# Mutating a minibinder against a helicase ATP-binding domain

The target is the helicase ATP-binding domain of mouse SWI/SNF-related matrix-associated actin-dependent regulator of chromatin subfamily A containing DEAD/H box 1.

Target sequence: ALVHKHGLNGILADEMGLGKTIQAIAFLAYLFQEGNKGPHLIVVPASTIDNWLREVNLWCPSLNVLCYYGSQEERKQIRFNIHNKYEDYNVIVTTYNCAISSSDDRSLFRRLKLNYAIFDEGHMLKNMGSIRYQHLMTINARNRLLLTGTPVQNNLLELMSLLNFVMPH

Starting binder: MSEEEEEELREEIEELREKFRELAKAARKFLEDLRRNGGKPNESSLRGFKDKWEEVIEFIERLRRSFRR

Computed backbone of the complex, before any changes:
Amino acid sequence: ALVHKHGLNGILADEMGLGKTIQAIAFLAYLFQEGNKGPHLIVVPASTIDNWLREVNLWCPSLNVLCYYGSQEERKQIRFNIHNKYEDYNVIVTTYNCAISSSDDRSLFRRLKLNYAIFDEGHMLKNMGSIRYQHLMTINARNRLLLTGTPVQNNLLELMSLLNFVMPH
Amino acid sequence: MSEEEEEELREEIEELREKFRELAKAARKFLEDLRRNGGKPNESSLRGFKDKWEEVIEFIERLRRSFRR
């Protein structure tokens, strides 16, 4: 995978209600209008995945969303459907755990050629030495975006760490 | 980092937060128009979103350079 320095590689979003979610959806909708059909990936905490699915459907139902979430058996079926091209999708929405839980999960996201990978609550990525971070870095995306609702004004080191993740050079 | 450098960075972060608020407004307008028009974009609000998006990107790039010193 290639982290590209020419495009957007980071977004810091205000915690004002739905501001960061709507910005990300608008960006994907904008890309869609410009001919970029993805596929894209959104990685979110498990507690927020239902909100993300609702918001994408509310704002941009023309984006075909595939939810990659559930038990090992449910995810196995989803991988089967993706492999056999039974799914038509522009955006995959998944959780941090589901994206990296098993080698089959990780292999899926290594093999898919994704345009944007958007990471909600990006502060979860601040520990660059962790196995979790290393697994997420193997996701095969041309561009990475981070969304954070955390006030950054009192966490300067955290901001620098997040910027380094999306803009490593 | 000196106290002055820390304060300047905080001021820039506050400006970035305001730019995110402006971007969120532009995003909402663009998406509301898109919904209203059955998936066809309103060119004015689409351009407005793009412009605000680019402003945020340019600001983030400048901020990143400040960290790289």

All structures and binding outcomes here are predictions from modelled interfaces, and none is measured.

## The central aromatics and the end of helix 1

The first candidate is E14→A/F20→N. Binder E14 has no stable partner, while F20 rests against target I11, L12 and A13 and makes a backbone hydrogen bond to target Q23. The modelled interaction is essentially unchanged. N20 keeps only target A13, hydrogen-bonding to its backbone, which may offset the lost ring along with new contacts from binder M1, L9 and I60. The starting binder remains the parent sequence.

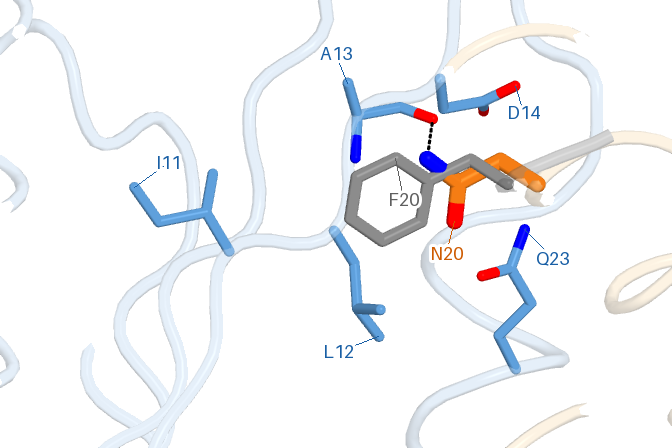
F20→N near target I11, L12, A13 and Q23, with the old side chain gray, the new one orange and target residues blue. Dashes in these pictures mark polar contacts in a single prediction; the discussion ignores those that don't recur across predictions.

Next comes L16→I/F49→W. Binder L16 makes no lasting contact, and F49 sits against target A26, F27 and Y30. The modelled interface deteriorates sharply. W49 keeps those neighbours, but the binder shifts, pulling F20 off target I11 and L12 and R35 off target W59. The larger ring may not fit, though L16→I could contribute.

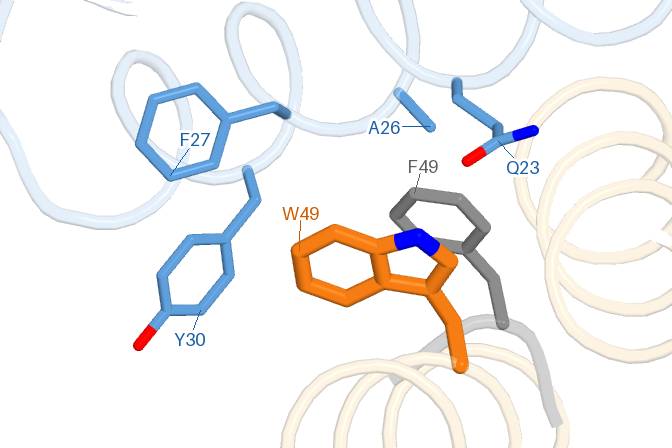
F49→W beside target A26, F27 and Y30.

E14→Q/L34→F changes the exposed E14 and a leucine that grazes target A29, Q33 and C60. A large predicted loss follows. F34 engages all three more fully, but binder R35 loses target L58 and binder L46 loses target Q33. Since position 14 still touches nothing, crowding by the ring seems the likelier cause.

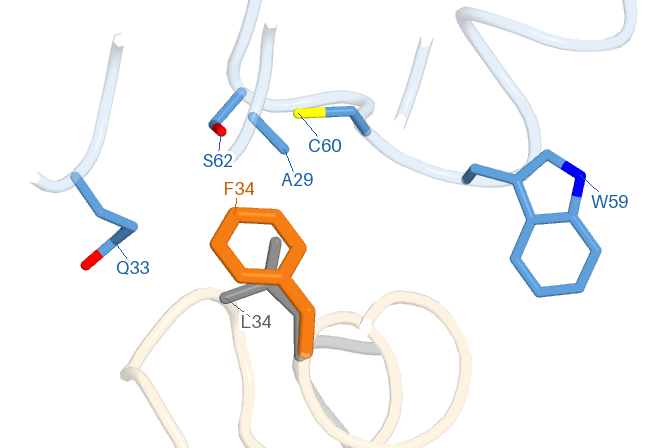
L34→F among target A29, Q33 and C60.

R10→I/L34→K revisits that lightly engaged leucine, along with an arginine lacking a steady partner. The modelled interaction gets weaker. I10 finds no partner, and K34 only brushes target C60 and S62. A charge may be a poor substitute for leucine here, although neither mutation is isolated.

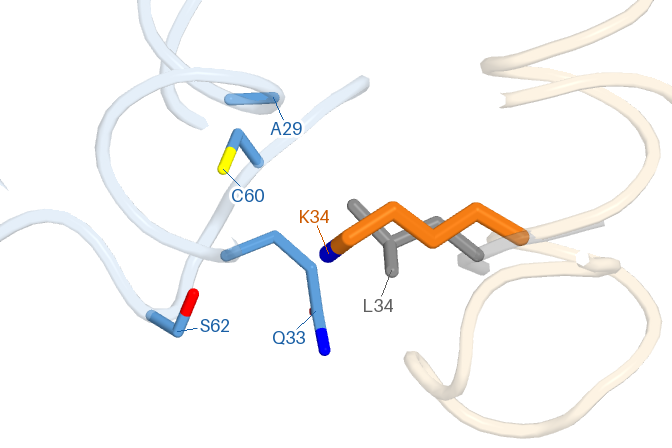
L34→K near target A29, Q33, C60 and S62.

In R28→V/W53→L, the old residues contact target I22 and F27, respectively. The result is a predicted loss. V28 retains target I22 and L53 reaches target V3, F27 and Y30, while binder R35 loses target W59. Smaller side chains may fill the interface less well, but the contacts give no clear explanation.

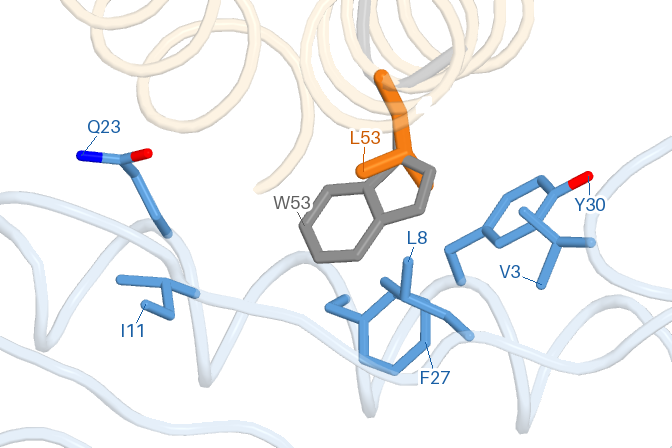
W53→L near target V3, F27 and Y30.

## Along both helices

E32→D/L63→K alters a glutamate lying against target W59 and a leucine that skims target L159. The modelled interface holds about level, and the parent sequence stays. The shorter D32 scarcely reaches target W59, while K63 meets target M160, perhaps a roughly even trade.

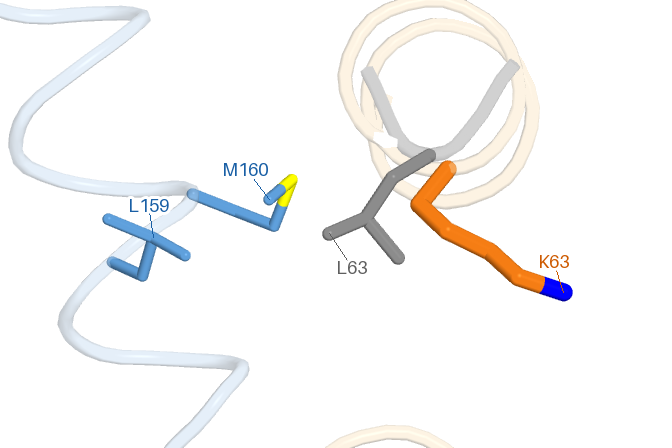
L63→K beside target L159 and M160.

R10→Q/F49→E combines the unpartnered R10 with the ring facing target A26, F27 and Y30. The modelled interaction gets much weaker. Q10 picks up target Q153, but E49 retains only target Y30. A carboxylate is probably ill suited to this hydrophobic patch, and the earlier tryptophan result suggests that size matters too.

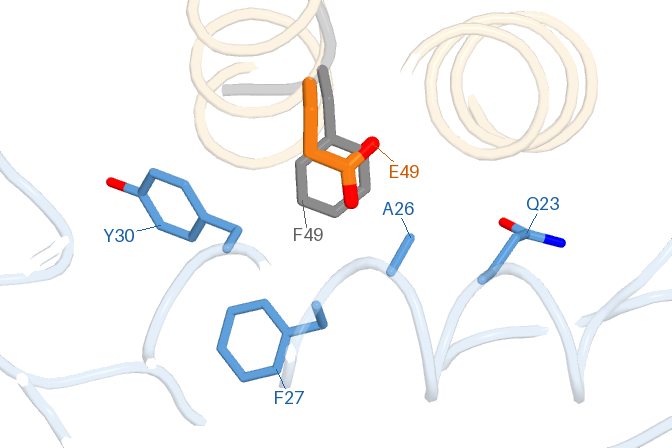
F49→E facing target A26, F27 and Y30.

E14→Q returns in E14→Q/R64→N, now paired with a mutation of the arginine touching target M167. There is no appreciable predicted change. N64 keeps that contact, and binder R68 gains target H169. The tolerance of Q14 here strengthens the case that F34 caused the earlier large loss.

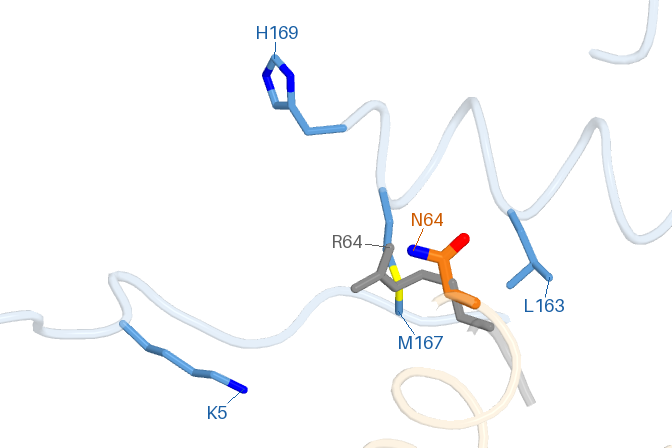
R64→N near target L163, M167 and H169.

With E6→R/L31→E, the residues replaced are a glutamate against target L156 and a leucine nestled among target I22, I25, A26 and W59. The predicted loss is severe, and the model finds no reliable binding arrangement. New contacts therefore cannot be read. Burying a charge in that nonpolar pocket is the plausible cause, though R6 may share the blame.

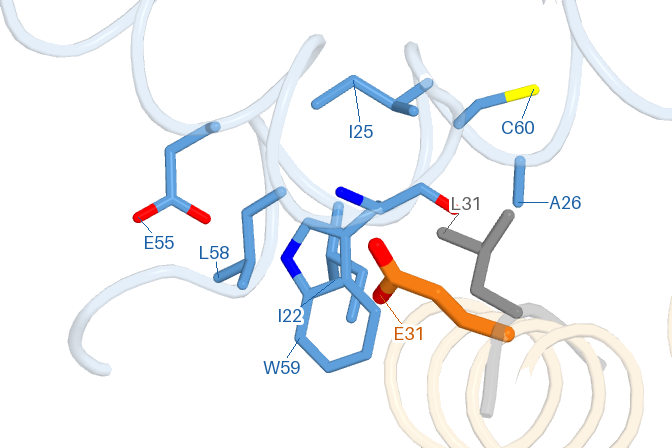
L31→E, overlaid on the parent sequence's pose, among target I22, I25, A26 and W59.

R10→G/E14→D changes two binder residues with no persistent target contact. The modelled interaction stays much the same. Neither replacement finds a partner, so these positions appear permissive. The starting binder is still the parent sequence.

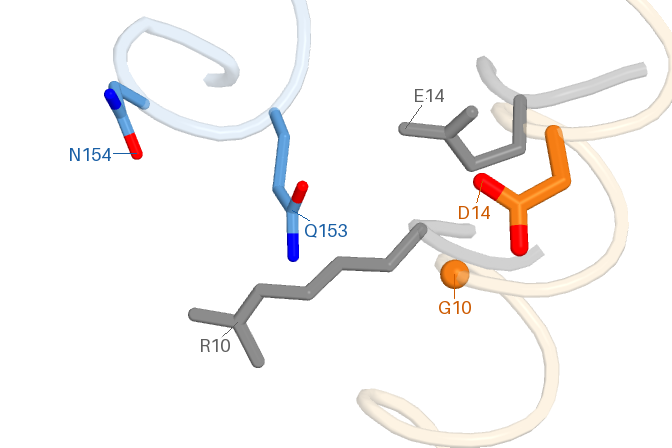
R10→G/E14→D with target Q153 and N154.

## Around target Q23 and the neighbouring strand

The candidate L46→M/I60→Q replaces a leucine against target Y30 and Q33 and an isoleucine in slight contact with target I11 and L163. The modelled interface improves. M46 extends to target E34, Q60 hydrogen-bonds to the backbone of target I11, and binder R17 gains target Q153. Methionine's reach and an amide suited to exposed strand backbone could both help. This candidate becomes the parent sequence.

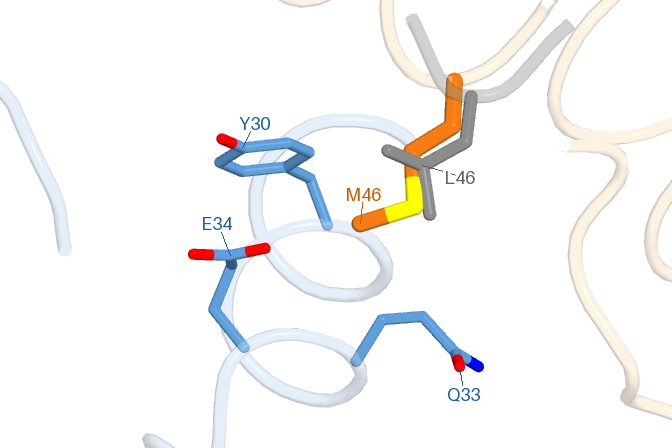
L46→M beside target Y30, Q33 and E34.

L23→R/L34→A acts on the leucine against target Q23 and, again, the loosely placed L34. Against the new parent sequence, it is a predicted loss. R23 hydrogen-bonds to target Q23, but A34 loses touch, and binder R35, G39 and M46 each give up a contact. L34 may support that end of the interface, since larger, charged and smaller replacements all accompany losses.

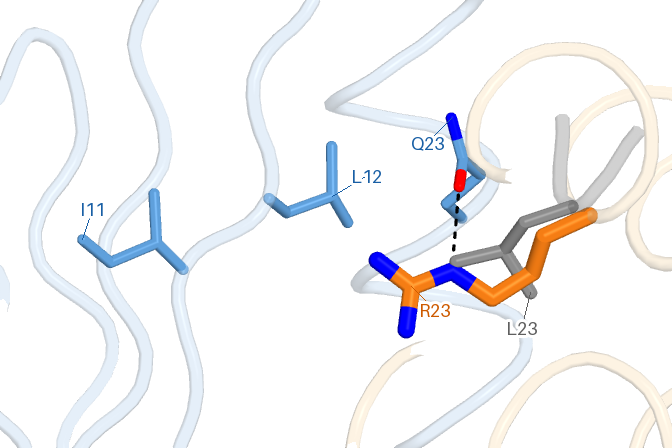
L23→R near target I11, L12 and Q23.

In I13→F/K50→T, binder I13 starts against target V152, Q153, L156 and L159, and K50 against target Y30. Predicted binding hardly moves. Both replacements keep the same partners, suggesting some freedom of size at these sites. Neither is carried forward.

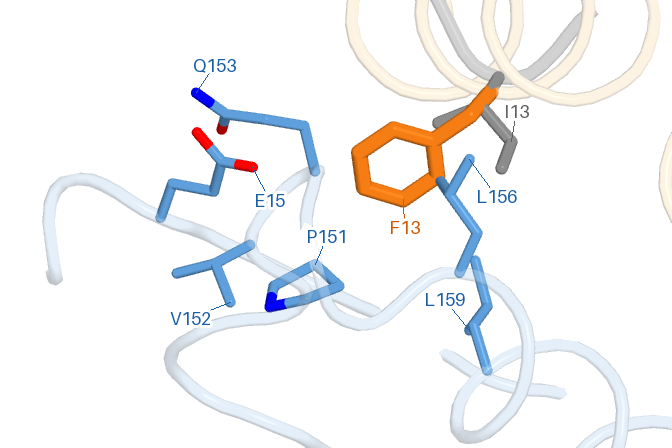
I13→F against target V152, Q153, L156 and L159.

A24→T/I57→M changes an alanine touching target Q23 and an isoleucine at the fringe of target N9 and G10. The modelled interaction gets stronger. T24 hydrogen-bonds to target Q23, and M57 settles against target G10. The small hydroxyl may satisfy the glutamine while flexible methionine fills space over the glycine, though their shares cannot be separated. Both join the parent sequence.

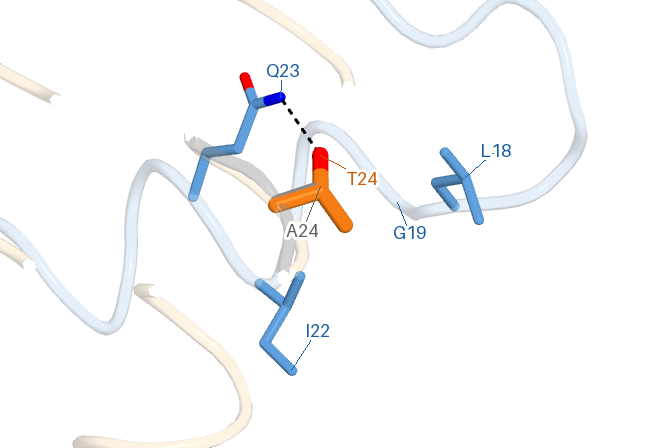
A24→T near target G19, I22 and Q23.

L23→S/W53→F shrinks the leucine on target Q23 and the tryptophan, which now contacts target L12, F27 and L145. The modelled interface deteriorates. S23 hydrogen-bonds to target Q23, F53 trades target L145 for L8, and binder F20 loses target I11. As with arginine, a hydrogen bond at position 23 may not repay the loss of leucine's nonpolar surface.

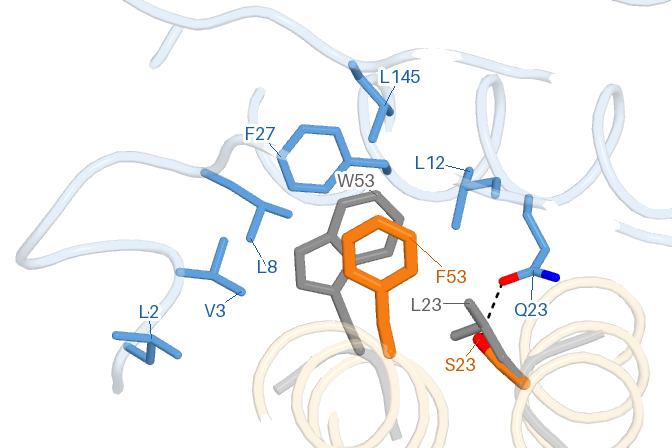
L23→S/W53→F among target L8, L12, Q23, F27 and L145.

W53→F/F67→M pairs the same tryptophan mutation with a change to the ring against target M160. The modelled interaction is about as strong as the parent sequence's. F53 again contacts target L8, L12 and F27, and M67 keeps target M160. Phenylalanine thus looks acceptable at 53, pointing to S23 in the preceding loss. The parent sequence stays.

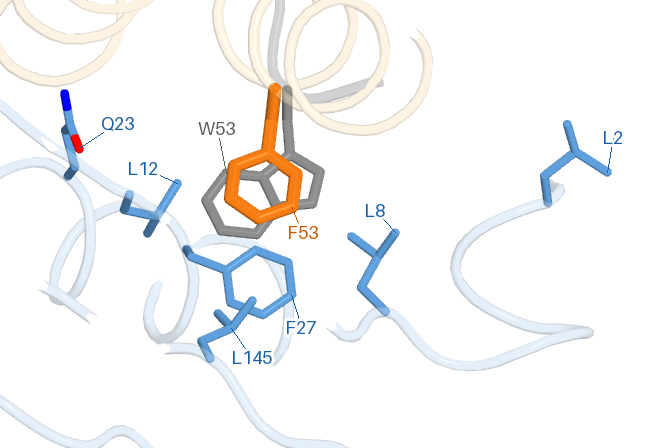
W53→F near target L8, L12, F27 and L145.

## The resulting interface

The best design carries A24→T/L46→M/I57→M/I60→Q. It shows a predicted gain over the start, and its interface is modelled with confidence.

Final binder: MSEEEEEELREEIEELREKFRELTKAARKFLEDLRRNGGKPNESSMRGFKDKWEEVMEFQERLRRSFRR

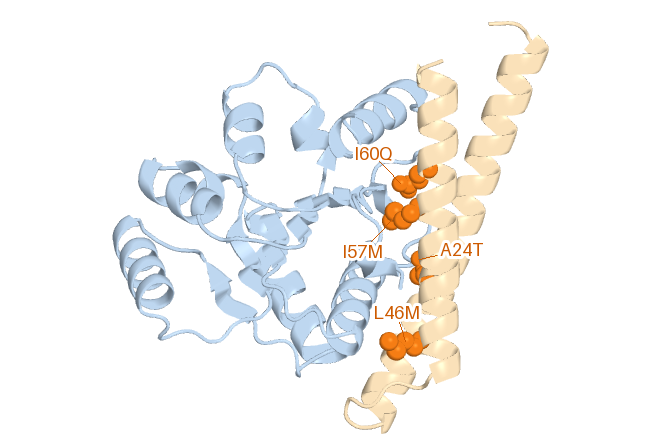
The whole final complex, with the target pale blue, the binder pale orange and the mutated side chains as orange spheres.

The predictions favor a close-fitting hydrophobic centre: binder L31 among target I22, I25, A26 and W59, binder F49 against target A26, F27 and Y30, and an aromatic at 53 over target L12 and F27. They also favor keeping leucine at binder positions 23 and 34.

Around that centre, the predicted gains come in pairs, each combining a methionine with a neutral hydrogen-bonding side chain. M46 reaches target E34 while Q60 binds the backbone of target I11, and M57 covers target G10 while T24 pairs with target Q23. Binder positions 10 and 14 appear to matter little.

The mutations to avoid, judging from these paired comparisons, are acidic residues at 31 or 49, bulkier rings at 34 or 49, and polar replacements at 23, even when they add a hydrogen bond.